Student: The target is a NIPSNAP domain-containing protein: MIIDHRTYYTKAARTGDFLSLWERMALPYQMKYLEDFIGMFTCDVGDLSQIVHLWRYENQGERERRRTEMYQDPGWLQYIEELKASELLVKMENKILKPVSFSPMQ

The starting nanobody is: QVQLQESGGGLVQAGGSLRLSCAASGTFSKFDAMGWYRQAPGKEREFVATITKDGDIDYADSVKGRFTISRDNAKNTVYLQMNSLKPEDTAVYYCAVSLLFPPDVAYWGQGTQVTVSS

A model of the two together, with the target as the first chain:
């Protein structure tokens, strides 16, 4: 299995606005198309502009297939357009993680 | 619906050159980033290069100095000039486009085979 470790960086003091937009417009489509939602987290200490978002997949091929399907959905694309117009995000990063042999999650 | 048309792959001897191109068309033709990924047999797909609509470029370390990415925004077309090709560059090369940030690939091409013989 793999984990898609996504980090969103918002403008200062705008994490609540991004979370509200994401919950309303993105969450239904990610739950419809993607595989295993691990969680979404804000920073309580450190860089308060960061939101960490984790998904588990069987492999990178499954991740690519499911995300491609999601991008065919007009509702997802409407979210993308609203997110772009909001200017809430400064950047996004991702890492594709694989477990080491002693990780509880395998 | 977005369509990606790749071309320029083929067979070439080590030290040779190829130029890949990928034209994007469809309802969402305003792409913030376009780029290339590759997949060798039995390996995971890996990043090669991206270019944003504003001209910001990033390359994988393994191709820096040998590959050059460019784009024609008016044609929604991305190019990859591959020079000094090595057998380890042998892979299927996939065009990729993003609607937001480069890591968030929205659409993939079907791929074009590049084979570098020694």
């Amino acid at each position: 299995m793999i984990i898609d470790h996504r980090t969103y960086y918002t403008k200062a003091a705008r994490t609540g606005d991004f979370l509200s937009l994401w919950e309303r417009m993105a969450l239904p489509y990610q739950m419809k198309y993607l595989e295993d939602f691990i969680g979404m987290f804000t920073c309580d200490v450190g860089d308060l502009s960061q939101i960490v978002h984790l998904w588990r997949y069987e492999n990178q091929g499954e991740r690519e297939r499911r995300r491609t399907e999601m991008y065919q959905d007009p509702g997802w694309l409407q979210y993308i357009e609203e997110l772009k117009a909001s200017e809430l995000l400064v950047k996004m990063e991702n890492k594709i993680l694989k477990p080491v042999s002693f990780s509880p999650m395998q | 619906q977005v369509q990606l048309q790749e071309s320029g792959g083929g067979l070439v001897q080590a030290g040779g050159s190829l130029r890949l191109s990928c034209a994007a068309s469809g309802t969402f033709s305003k792409f913030d980033a376009m780029g290339w990924y590759r997949q060798a047999p039995g390996k995971e797909r890996e990043f090669v290069a991206t270019i944003t609509k504003d001209g910001d470029i990033d390359y994988a370390d393994s191709v820096k100095g040998r590959f050059t990415i460019s784009r024609d925004n008016a044609k929604n077309t991305v190019y990859l000039q591959m020079n000094s090709l090595k057998p380890e560059d042998t892979a299927v090369y996939y065009c990729a486009v993003s609607l937001l940030f480069p890591p968030d690939v929205a659409y993939w091409g079907q791929g074009t085979q590049v084979t570098v013989s020694s």

Where do they meet?

Tutor: The binder's CDR3 lies against target helix residues Y71, I80, L83 and K84, the stretch from L89 to M92, and arginines R6 and R67. Numbering runs sequentially along each chain. All structures and effects of sequence changes here are computed rather than measured.

Student: What does D32->G/L100->I do to the binder?

Tutor: The mutant ranks higher and becomes the parent. In CDR1, G32 gives up a salt bridge to target K84, while I100 keeps leucine's packing against target I80, L83 and K84. Two hydrogen bonds elsewhere also disappear, so the contacts don't explain the gain.

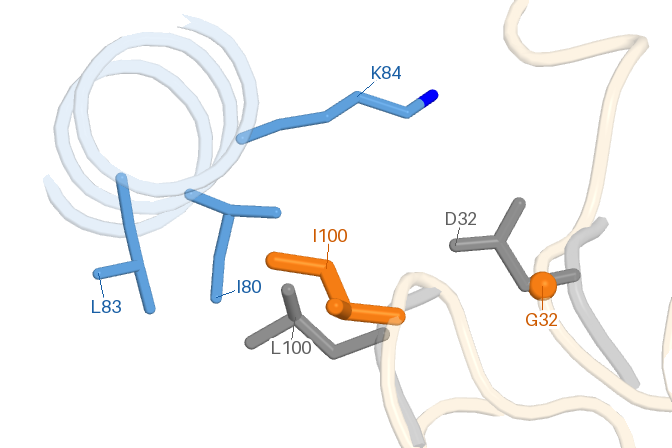
D32->G/L100->I beside target I80, L83 and K84, with old side chains gray, new ones orange and target residues blue. The close-ups each come from a single predicted structure, whose polar contacts are dashed; the discussion ignores those that don't recur across predictions.

Student: And S29->V/P103->N?

Tutor: Computed binding goes up, and both substitutions are kept. Binder position 29 has no stable contact either way. In CDR3, P103 rests against target M92, whereas N103 hydrogen-bonds to its backbone, plausibly a better match for a strand. Binder V2 and L99 also gain backbone hydrogen bonds to target Q72 and K84, respectively.

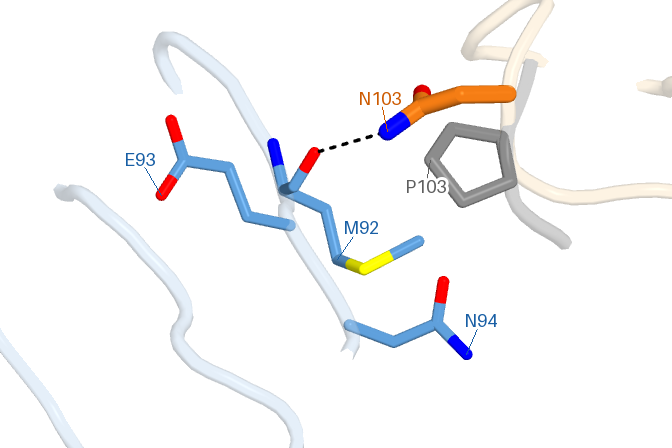
P103->N beside target M92, E93 and N94.

Student: What about K30->Q/I100->L/N103->Y?

Tutor: It ranks lower than the parent. Binder position 30 still grazes target K84, and L100 keeps the same partners. Y103 only brushes target N94, and the bond to M92 goes, as do those from binder V2 and L99. Those losses may explain the drop.

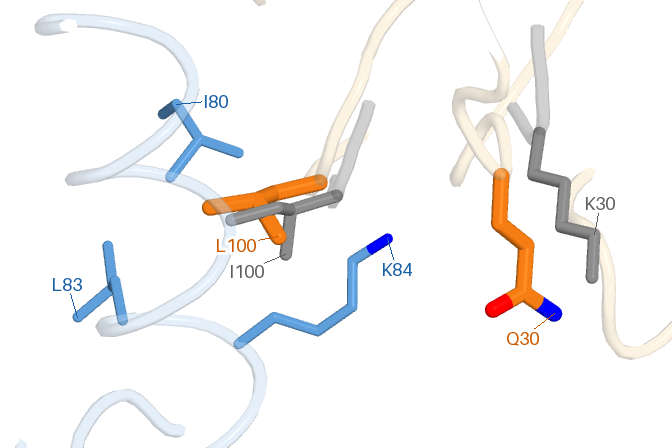
K30->Q/I100->L near target I80, L83 and K84.

Student: How does I100->P/D104->V fare?

Tutor: Computed binding falls sharply, with no reliable placement of the binder. The parent's D104 forms salt bridges with target R6 and R67, which valine cannot do. Proline may also distort CDR3.

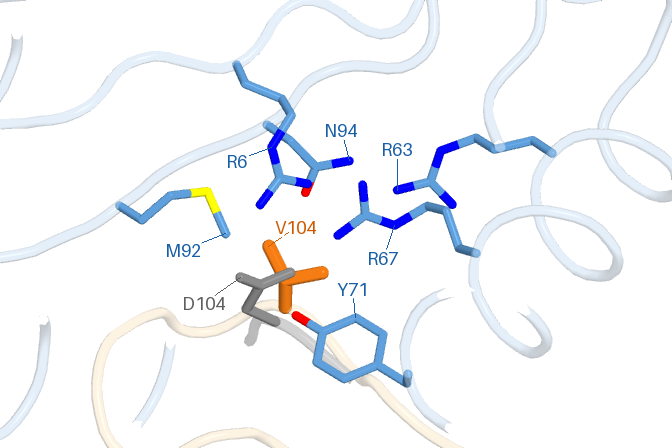
D104->V laid onto the parent's pose, near target R6, R67 and M92.

Student: What happens with F28->T/I100->L?

Tutor: The ranking is about level, so the parent stays. Neither residue at binder position 28 holds a contact. L100 retains target L83 but loses I80 and K84, suggesting some latitude in this packing.

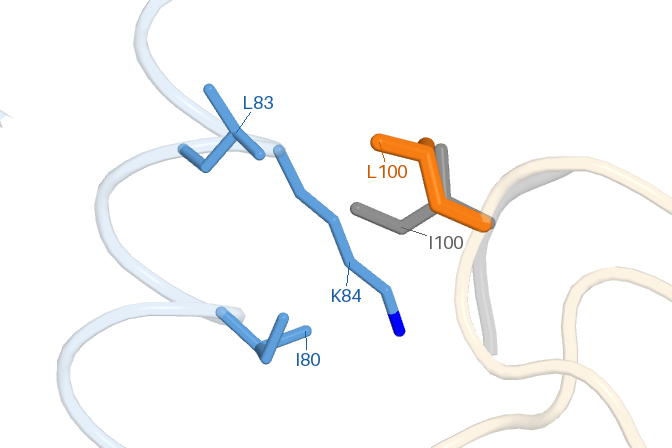
I100->L beside target I80, L83 and K84.

Student: And L99->H/Y107->L, both in CDR3?

Tutor: That ranks far lower. H99 still lies against target Y71 and I80 but loses the backbone hydrogen bond to K84. The parent's Y107 packs against target Y71 and hydrogen-bonds to its backbone; L107 trades both for contact with target T68. Either substitution could be responsible.

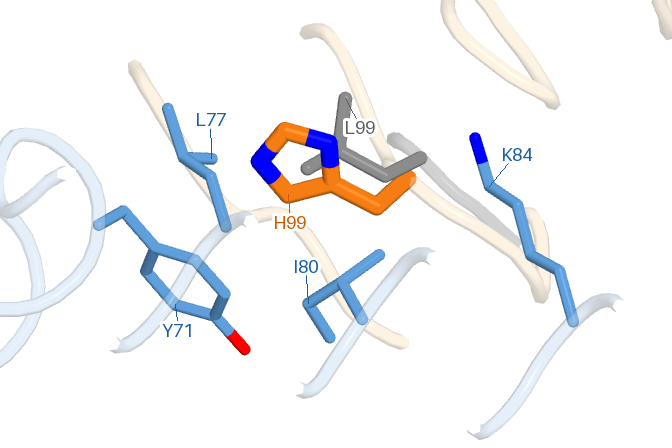
L99->H among target Y71, L77, I80 and K84.

Student: What does I100->M/Y107->F do?

Tutor: Computed binding goes down. M100 loses target I80. F107 meets target Y71 and Q72 but lacks the hydroxyl for tyrosine's hydrogen bond, and binder D104 loses its bridge to target R67. New packing by binder V29 and L99 against target L77 apparently cannot compensate.

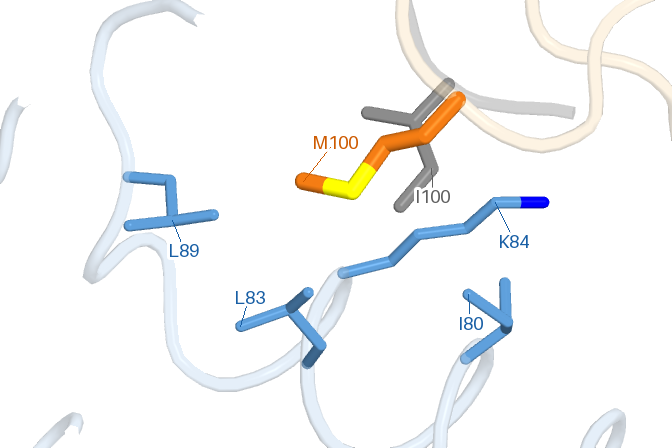
I100->M beside target I80, L83, K84 and L89.

Student: How about F28->L/I100->L/N103->D?

Tutor: This mutant ranks much lower. Binder position 28 remains unengaged, and L100 keeps isoleucine's partners. D103 loses the backbone bond and only skims target M92, E93 and N94. Aspartate lacks asparagine's side-chain hydrogen-bond donor and may be repelled by E93.

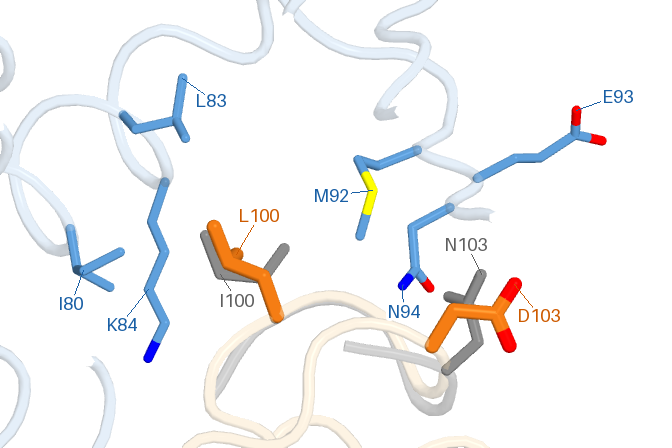
I100->L/N103->D with target I80, L83, K84 and M92 through N94.

Student: And L99->E/I100->L?

Tutor: It ranks lower. Both positions keep their packing, and E99 exchanges the backbone bond to target K84 for a salt bridge. However, binder V2 and Y107 lose hydrogen bonds. Placing a charge against target Y71 and I80 may cost more than the bridge returns.

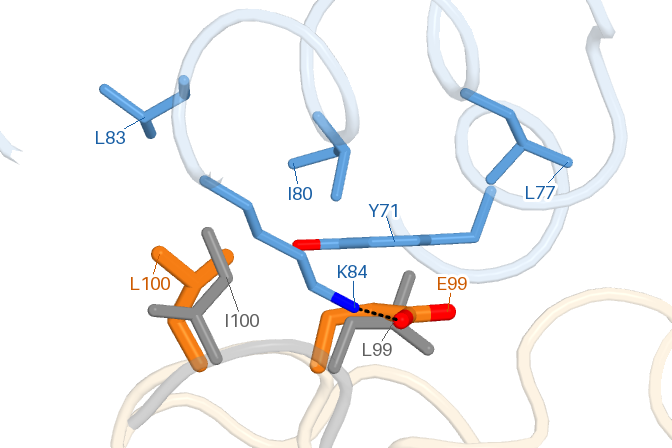
L99->E/I100->L near target Y71, I80, L83 and K84.

Student: What comes of F101->P/D104->N?

Tutor: Computed binding drops steeply, leaving the pose uncertain. Proline removes the ring that covers target L89, V90, K91 and M92 in the parent. Asparagine preserves aspartate's size but not its charge for the target arginines. Either loss could matter.

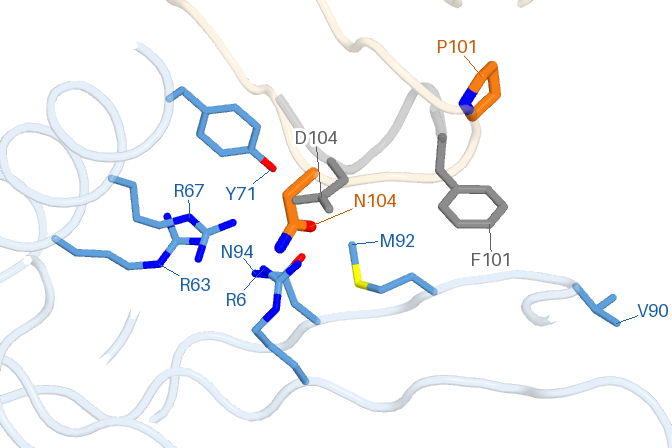
F101->P/D104->N laid onto the parent's pose, near target R6, R67, V90 and M92.

Student: And D104->N/Y107->D?

Tutor: It ranks far lower, again without a dependable pose. Presumably the salt bridges to the target arginines and the ring packing against target Y71 are both forfeited.

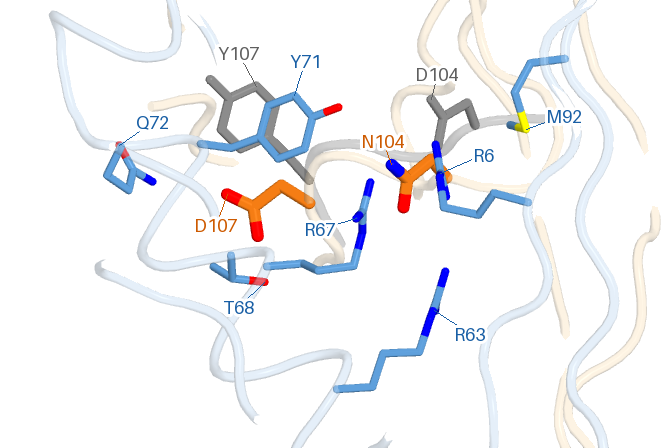
D104->N/Y107->D laid onto the parent's pose, near target R6, R67 and Y71.

Student: What about F28->T/F31->I/D56->S?

Tutor: Computed binding goes up, making this the parent. T28 now brushes target L77 and E81, while binder positions 31 in CDR1 and 56 in CDR2 still lack stable contacts. Binder V29 gains packing against that same target pair, so CDR1 may settle better, although binder K53 approaches the like-charged target K84. No single substitution can take the credit.

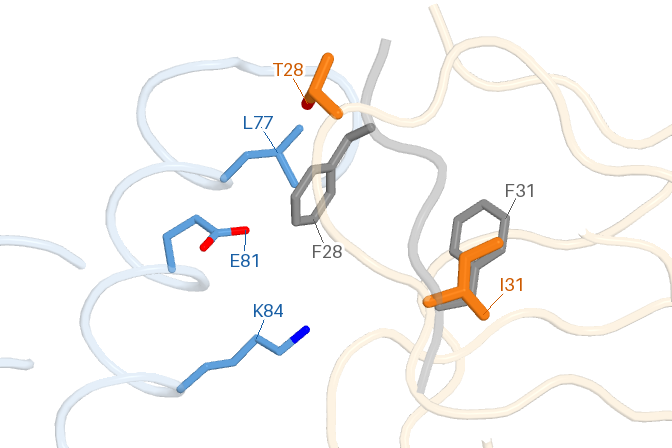
F28->T/F31->I near target L77, E81 and K84.

Student: How does A106->N/Y107->A compare?

Tutor: It ranks far below the new parent, and its placement is unresolved. The parent's A106 and Y107 both lean on target Y71. Making one polar and removing the other's ring probably dismantles that patch.

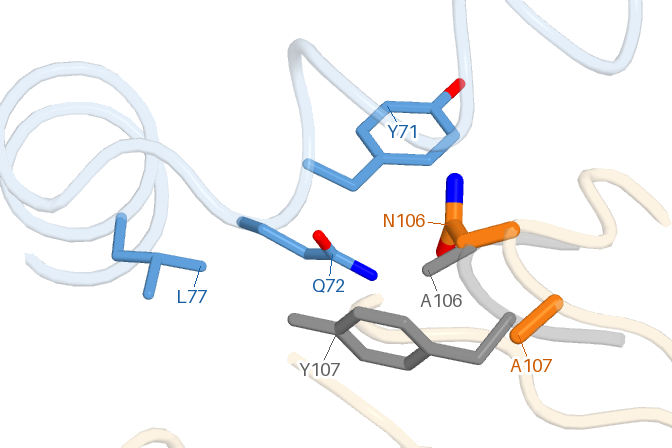
A106->N/Y107->A beside target Y71, Q72 and L77.

Student: And D104->G/Y107->H?

Tutor: Computed binding goes down sharply, with no trustworthy pose. Glycine cannot form salt bridges with target R6 and R67, and histidine may be too short to reach target Y71's backbone.

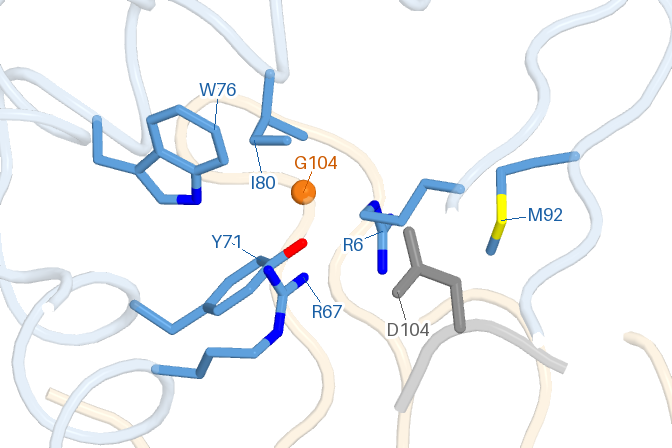
D104->G laid onto the parent's pose, near target R6, R67, Y71 and M92.

Student: What does F101->Y/N103->R/Y107->F give?

Tutor: A much lower rank. Y101 loses target V90, R103 makes no lasting contact, and F107 keeps only its packing against target Y71. Hydrogen bonds to the target backbone at M92 and Y71 both vanish, a plausible cause, and binder V2 and V29 lose contacts too.

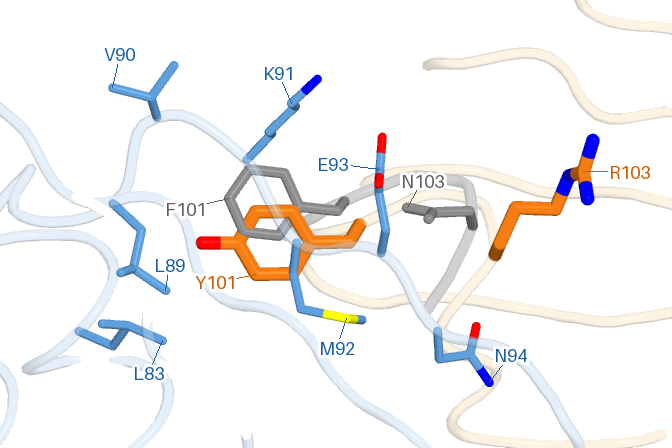
F101->Y/N103->R beside target L83 and L89 through N94.

Student: And L99->Y/N103->R?

Tutor: Computed binding is far lower, and no clear pose emerges. Tyrosine may crowd leucine's place against target Y71 and I80, while arginine may be too long to reproduce asparagine's bond to target M92.

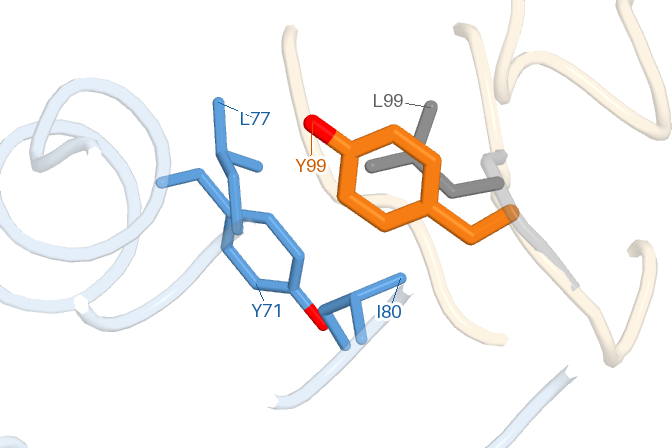
L99->Y laid onto the parent's pose, near target Y71, L77 and I80.

Student: Which design ranks highest overall?

Tutor: The one carrying F28->T/S29->V/F31->I/D32->G/D56->S/L100->I/P103->N. It ranks far above the start, with a confidently predicted interface: QVQLQESGGGLVQAGGSLRLSCAASGTTVKIGAMGWYRQAPGKEREFVATITKDGSIDYADSVKGRFTISRDNAKNTVYLQMNSLKPEDTAVYYCAVSLIFPNDVAYWGQGTQVTVSS

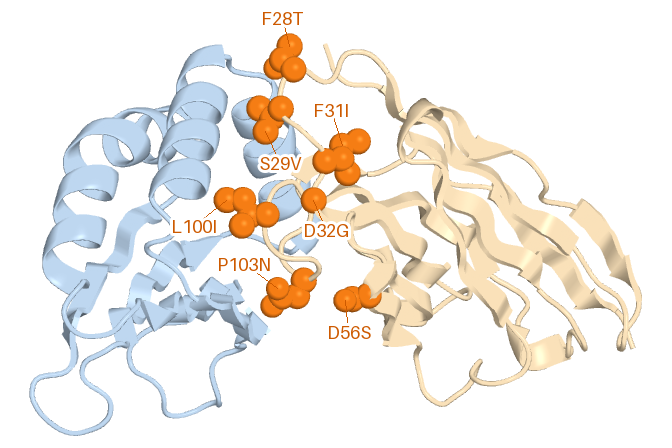
The final complex, with the target pale blue, the binder pale orange and side chains that differ from the start as orange spheres.

Student: So what does this target want from a binder?

Tutor: The predictions favor an interface carried by CDR3. That means aliphatic side chains at binder positions 99 and 100 against the target's helical face, and phenylalanine at 101 over target L89 through M92. Binder N103 supplies a neutral amide for target M92's backbone, and binder D104 a negative charge for target R6 and R67. The binder's small A106 and hydroxyl-bearing Y107 meet target Y71, while its V29 adds packing against target L77 and E81.

They disfavor mutants with proline at binder position 100 or 101, polar or bulky residues at 99, charged or large residues at 103, no charge at 104, or a replacement for Y107. Since the substitutions come in groups, each preference remains an inference.